# A nanobody against a YlxR family protein from Eggerthella

The nanobody covered a mostly helical surface on the target, a YlxR family protein from an unclassified Eggerthella. Greasy side chains mingled there with acidic and polar ones, out to the end of the chain.

Target: MEKRTKQRTCIECRKACQKGELIRIVRTPDGQVEYDPSGKANGRGAYLCSLACLEKALQTHKLDKALRMKVNEEDNERIAQEVMSAVLD

Starting nanobody: EVQLQESGGGLVQAGGSLRLSCAASGSISSDDVWGWYRQAPGKQREVVAVIFSLGNTYYVDSVKGRFTISRDNAKNTVYLQMNSLKPEDTAVYYCNVNFPTGVNDQEWGKGTLVTVSS

All structures and outcomes here came from computational prediction, without experimental checks. Numbering runs sequentially along each chain and follows no antibody scheme. Substitutions were always in the nanobody, and each mutant was built on and compared with the template, the best design up to that point.

## CDR2 and its neighbouring loops

The first mutant, L54D with N56R and Q106V, came out far behind in the prediction. It had no reliable pose. In the template, Leu54 lay against target Glu55 and Lys56, Asn56 hydrogen-bonded to target Glu55 and Gln59, and Gln106 to the backbone of target Val87. An aspartate near Glu55 may have been repelled, and valine has no hydrogen-bonding side chain.

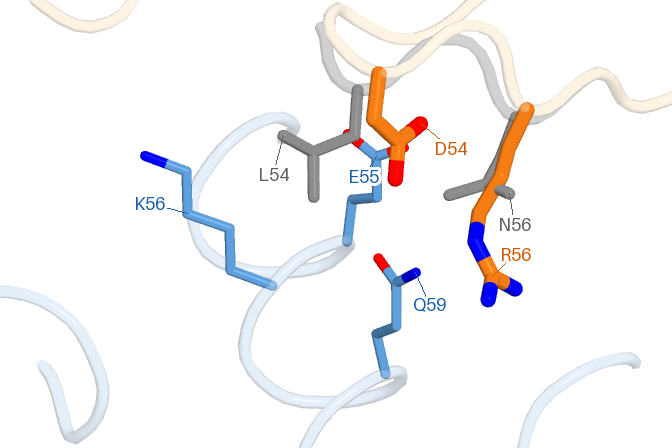
L54D and N56R laid onto the template's pose near target Glu55, Lys56 and Gln59, with old side chains gray, new ones orange and target residues blue. Throughout, dashed lines are the polar contacts of just the one model drawn; a bond that most other predictions lack is treated as absent in the text.

D31W with V50L ranked worse. Asp31 had only grazed target Ala52, while Val50 had rested on target Met84. Either larger side chain might have crowded the interface, but the model could not place this mutant with confidence.

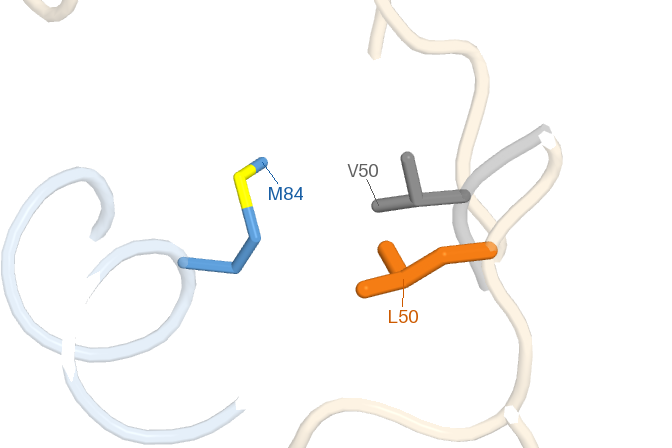
V50L beside target Met84.

Computed binding fell steeply with S53T, L54W and G102I. Ser53 had hydrogen-bonded to target Glu55, next to Leu54, and Gly102 had brushed target Cys49 and Ser50. Each substitution added bulk, a possible reason why no dependable pose emerged.

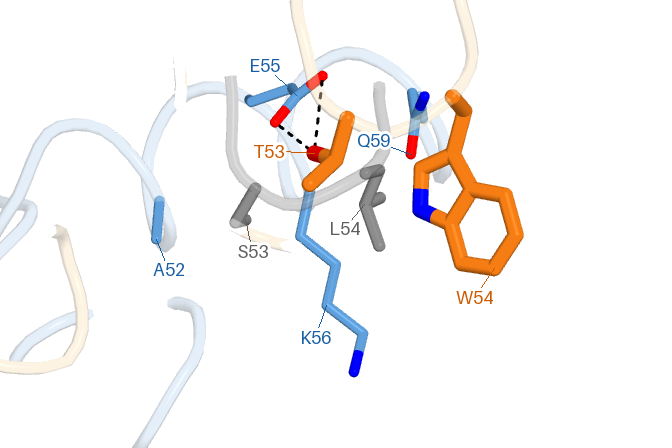
L54W and S53T near target Ala52, Glu55, Lys56 and Gln59.

Y58I with V103M left predicted binding essentially unchanged, so the template stayed. Tyr58 had covered target Gln81 and Met84, whereas isoleucine met Ala80 and Gln81. Met103 kept valine's contact with target Ile23 and reached Val83, Ala86 and Val87, but lost the backbone hydrogen bond to Cys49. Gains and losses may have cancelled.

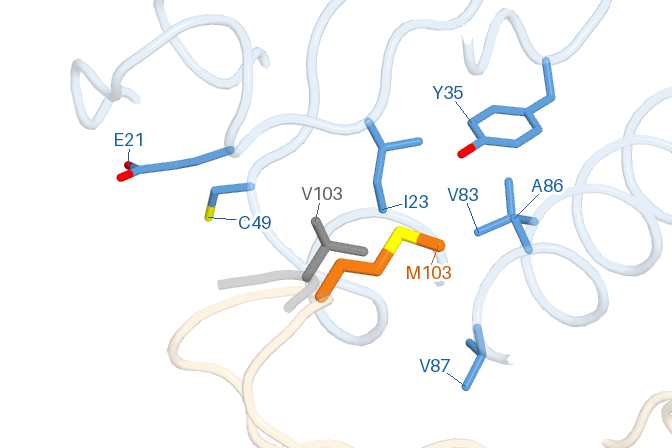
V103M among target Ile23, Cys49, Val83, Ala86 and Val87.

D31S with Y58D ranked much worse. Its pose was uncertain, but Asp31 had contributed little contact, so suspicion fell on trading the ring over target Met84 for an acid near target Glu77.

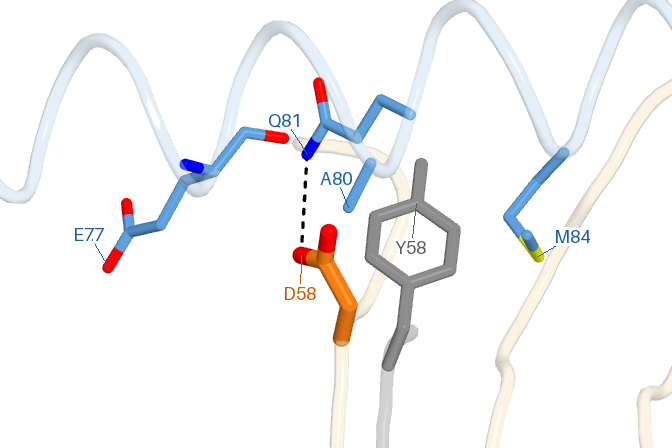
Y58D near target Glu77, Ala80, Gln81 and Met84.

V33I with F52Y was predicted to bind far worse. Val33 had touched target Leu51 and Ala52, and Phe52 had nestled among target Leu51, Glu55 and Met84. No trustworthy pose resulted, perhaps because this largely greasy patch had little room for an extra methyl or hydroxyl.

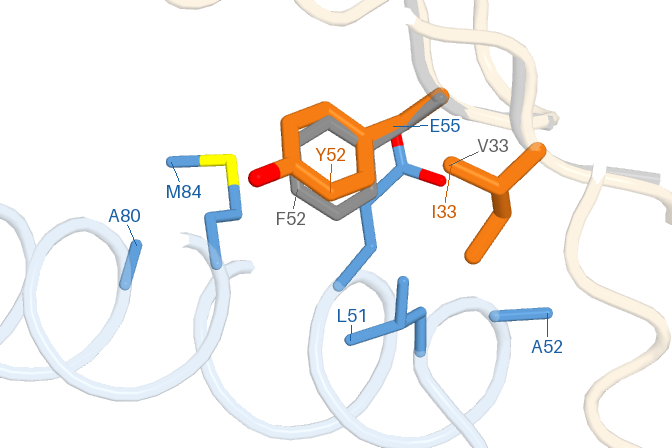
F52Y and V33I laid onto the template's pose near target Leu51, Ala52, Glu55 and Met84.

Predicted binding was sharply reduced by G55H, Y58Q and G102T. Both glycines had only skimmed the target, and Tyr58's ring gave way to a polar amide. Glycine permits turns that other residues resist, so the loops may have been strained, though the pose was too uncertain to tell.

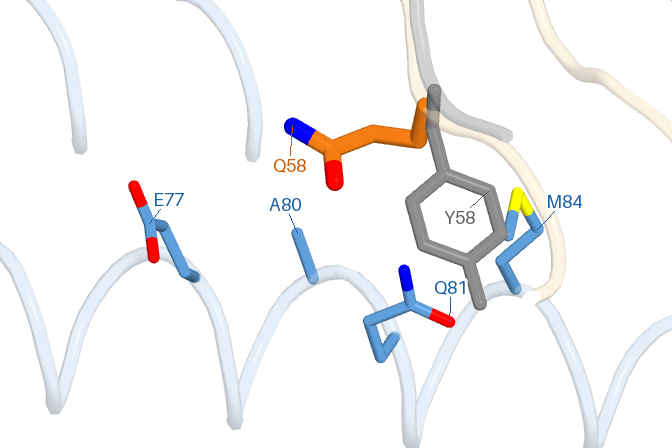
Y58Q near target Glu77, Ala80, Gln81 and Met84.

## CDR3 and the target's C-terminus

V103I with N104R came out ahead in the prediction and became the template. Ile103 kept valine's contacts with target Ile23 and Cys49 and added Leu51. Asn104 had lacked a steady partner, but arginine formed a salt bridge with target Asp89 and a hydrogen bond to the Ala86 backbone. Framework Tyr37 and Trp108 also gained contacts. Fuller packing and complementary charge were both plausible causes.

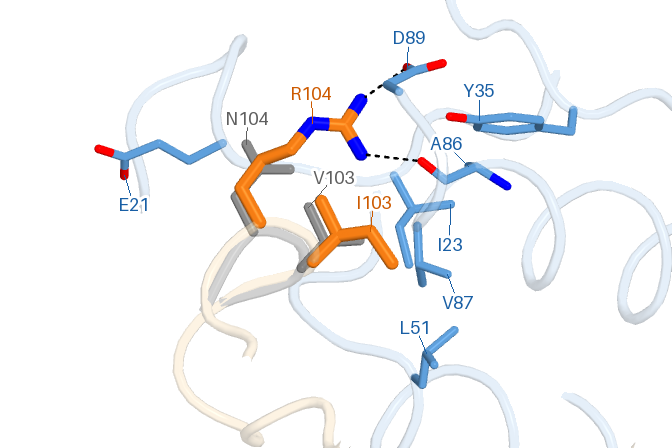
V103I and N104R near target Ile23, Leu51, Ala86, Val87 and Asp89.

## Across the helical face

F52N with Y58E fell far behind in the prediction. It stripped away the rings that had covered target Leu51 and Met84 and put an acid near target Glu77. Lost packing and repulsion could both have contributed, but no pose was reliable enough to check.

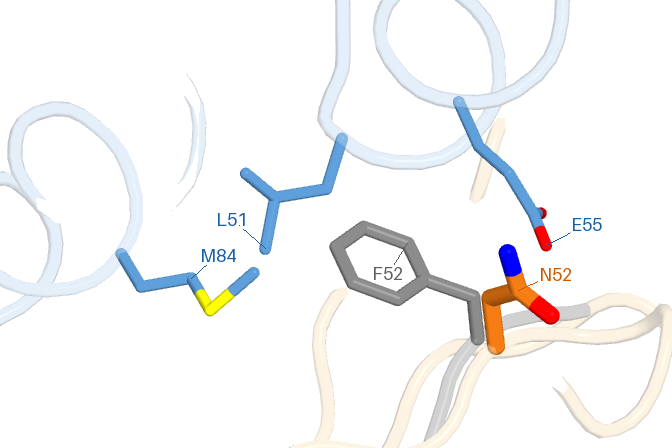
F52N laid onto the template's pose near target Leu51, Glu55 and Met84.

N56L with Y58L ranked about level and was not kept. Leu56 still lay against target Glu55, hydrogen-bonding through its backbone. Leu58 lost tyrosine's hydrogen bond to target Gln81 and its Met84 contact, but touched Ala80 and Gln81. As with isoleucine, an aliphatic residue seemed an adequate stand-in at 58.

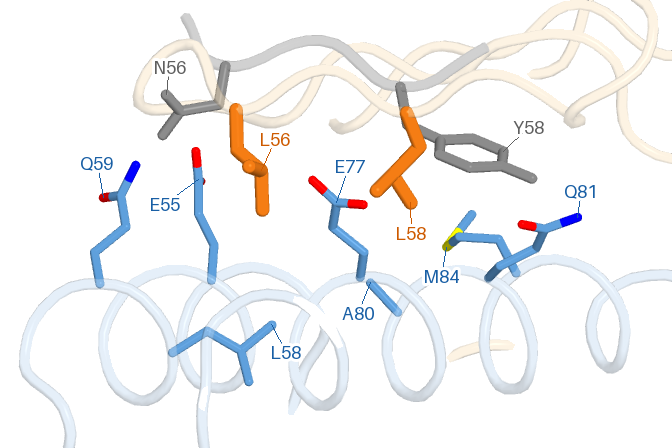
Y58L and N56L near target Glu55, Gln59, Ala80, Gln81 and Met84.

Computed binding barely moved with P100A and R104N, and the template remained. Ala100 lost proline's backbone hydrogen bond to target Ser50, and Asn104 gave up the Asp89 salt bridge, merely brushing target Gly20 and Glu21. Asn56 gained a hydrogen bond to target Gln59. The salt bridge thus looked dispensable, hinting that Ile103 mattered more in the earlier gain.

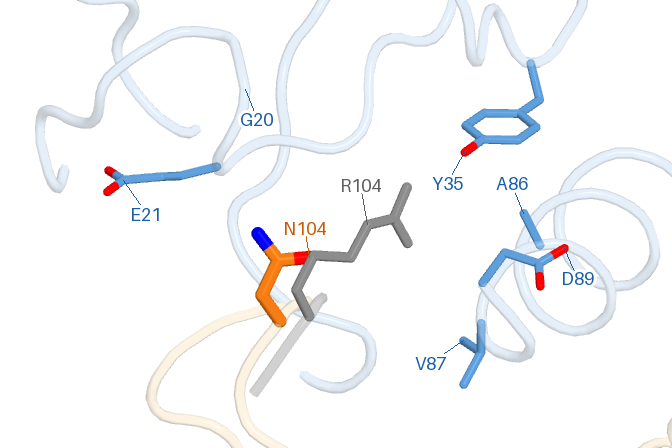
R104N near target Gly20, Glu21, Ala86 and Asp89.

F52W with R104I was predicted to bind worse. Trp52 touched the same target residues as phenylalanine, while Ile104 left target Asp89 for Glu21, and Asn56 lost its packing against target Glu55. The larger ring may have nudged CDR2, or isoleucine may have suited its acidic neighbour poorly.

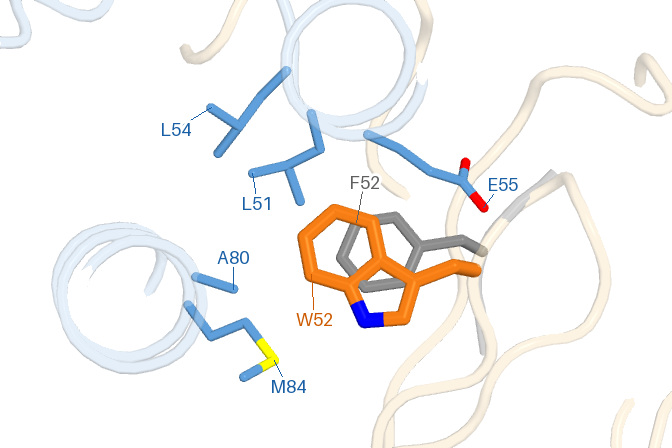
F52W near target Leu51, Glu55, Ala80 and Met84.

L54F with N98F ranked far worse. Yet Phe54 extended leucine's contact with target Glu55 to Lys56 and Gln59, and Phe98 added target Val87 to asparagine's Leu51 contact. Meanwhile Asn56 lost its hold on target Glu55, and Tyr37 came away from target Val87. The new rings may have displaced useful neighbours.

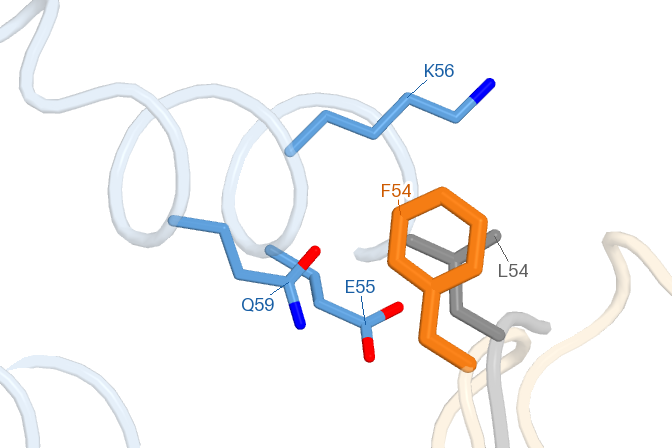
L54F beside target Glu55, Lys56 and Gln59.

Predicted binding went down with N56S, P100D and R104N. Ser56 hydrogen-bonded to target Glu55 and Gln59 but lacked asparagine's packing. The bonds from Pro100 to target Ser50 and from Arg104 to target Asp89 disappeared. Since P100A with R104N had been tolerated, Asp100 or Ser56 was the likelier cause.

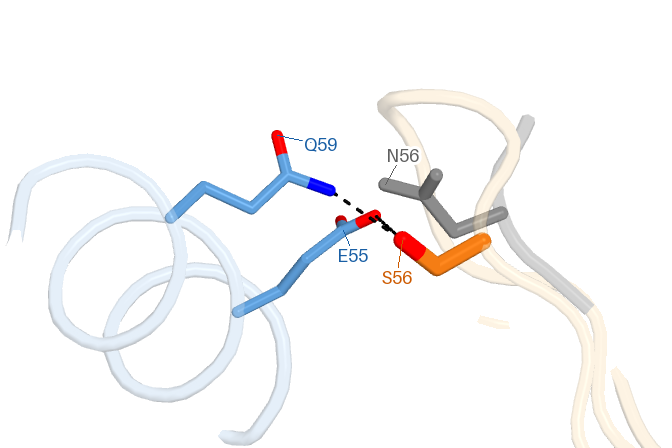
N56S beside target Glu55 and Gln59.

N56S with Y58R was predicted to bind far better and became the template. Ser56 kept a hydrogen bond to target Glu55. Arg58 gave up tyrosine's Gln81 contacts, but formed salt bridges with target Glu55 and Glu77 while lying on Ala80 and Met84. The Tyr59 backbone picked up target Gln81, although Ser53 and Leu54 lost their hydrogen bonds to Glu55. Arginine's greasy stem and positive tip probably suited this site, though Ser56 may have helped by making room.

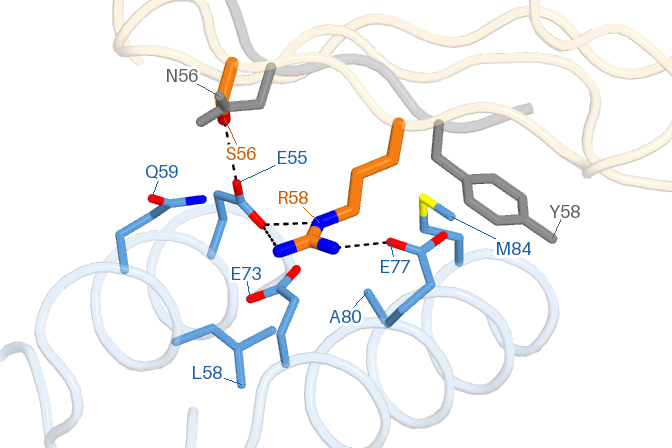
Y58R and N56S near target Glu55, Glu77, Ala80 and Met84.

Computed binding rose with S53G, L54I and R104K, and all were carried forward. Ser53 had by then only grazed the target, and glycine made no steady contact. Ile54 spread over target Glu55, Lys56 and Gln59, where leucine had met only Lys56. Lys104 hydrogen-bonded to the backbone of target Asp89, which arginine had been scarcely reaching. Glycine may have let the loop settle, but no substitution was tested alone.

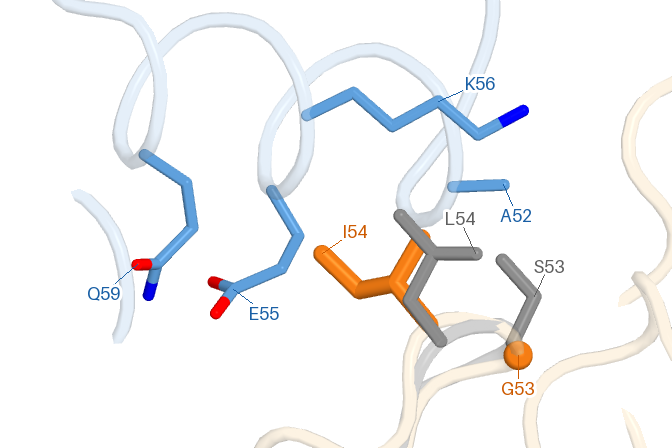
L54I and S53G near target Ala52, Glu55, Lys56 and Gln59.

F52I, Y59L and N98I together came out far behind in the prediction. Ile52 exchanged phenylalanine's target Leu51 contact for Ala52, and Leu59 lost the backbone hydrogen bond to target Gln81. Ile98 added target Val87, but Ile54 slipped off target Glu55 and Lys56. Losing the ring may have shifted CDR2.

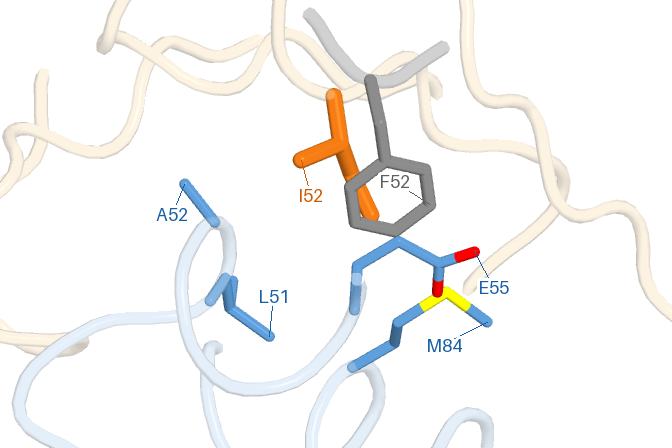
F52I near target Leu51, Ala52, Glu55 and Met84.

## The whole interface

The best design carried S53G, L54I, N56S, Y58R, V103I and N104K. It had a confidently modelled interface and was predicted to bind far better than the starting nanobody.

Final nanobody: EVQLQESGGGLVQAGGSLRLSCAASGSISSDDVWGWYRQAPGKQREVVAVIFGIGSTRYVDSVKGRFTISRDNAKNTVYLQMNSLKPEDTAVYYCNVNFPTGIKDQEWGKGTLVTVSS

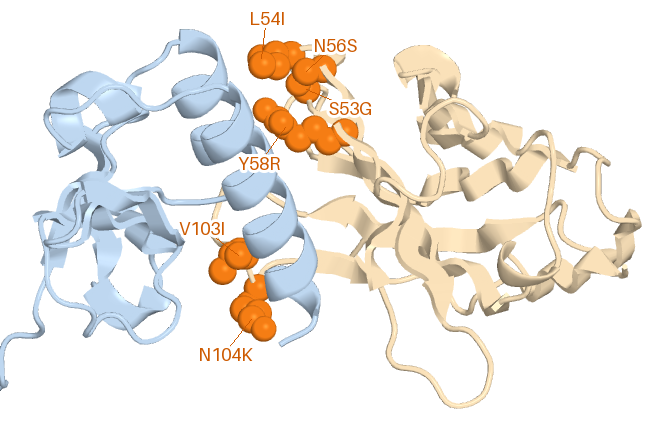
The final complex, with the target pale blue, the nanobody pale orange and side chains that differ from the start as orange spheres.

The predictions favored a binder that covered the target's greasy residues and answered its acids. In CDR2, that meant phenylalanine at 52 against target Leu51, isoleucine at 54 along the helix, a small hydrogen-bonding serine at 56 and, above all, arginine at 58 between target Glu55 and Glu77. In CDR3, they favored isoleucine at 103 against target Ile23, Ala86 and Val87 and, less firmly, a positive residue at 104 near target Asp89. Val33, Val50 and framework Tyr37, Arg45 and Trp108 supplied further packing, while Tyr59, Pro100 and Gln106 added hydrogen bonds.

The changes to avoid, according to the predictions, were replacing Phe52 or Gly102, aspartate or a ring at 54, acids or glutamine at 58, and large hydrophobic residues at 98. Each was tested only alongside other substitutions, so these warnings remain inferences.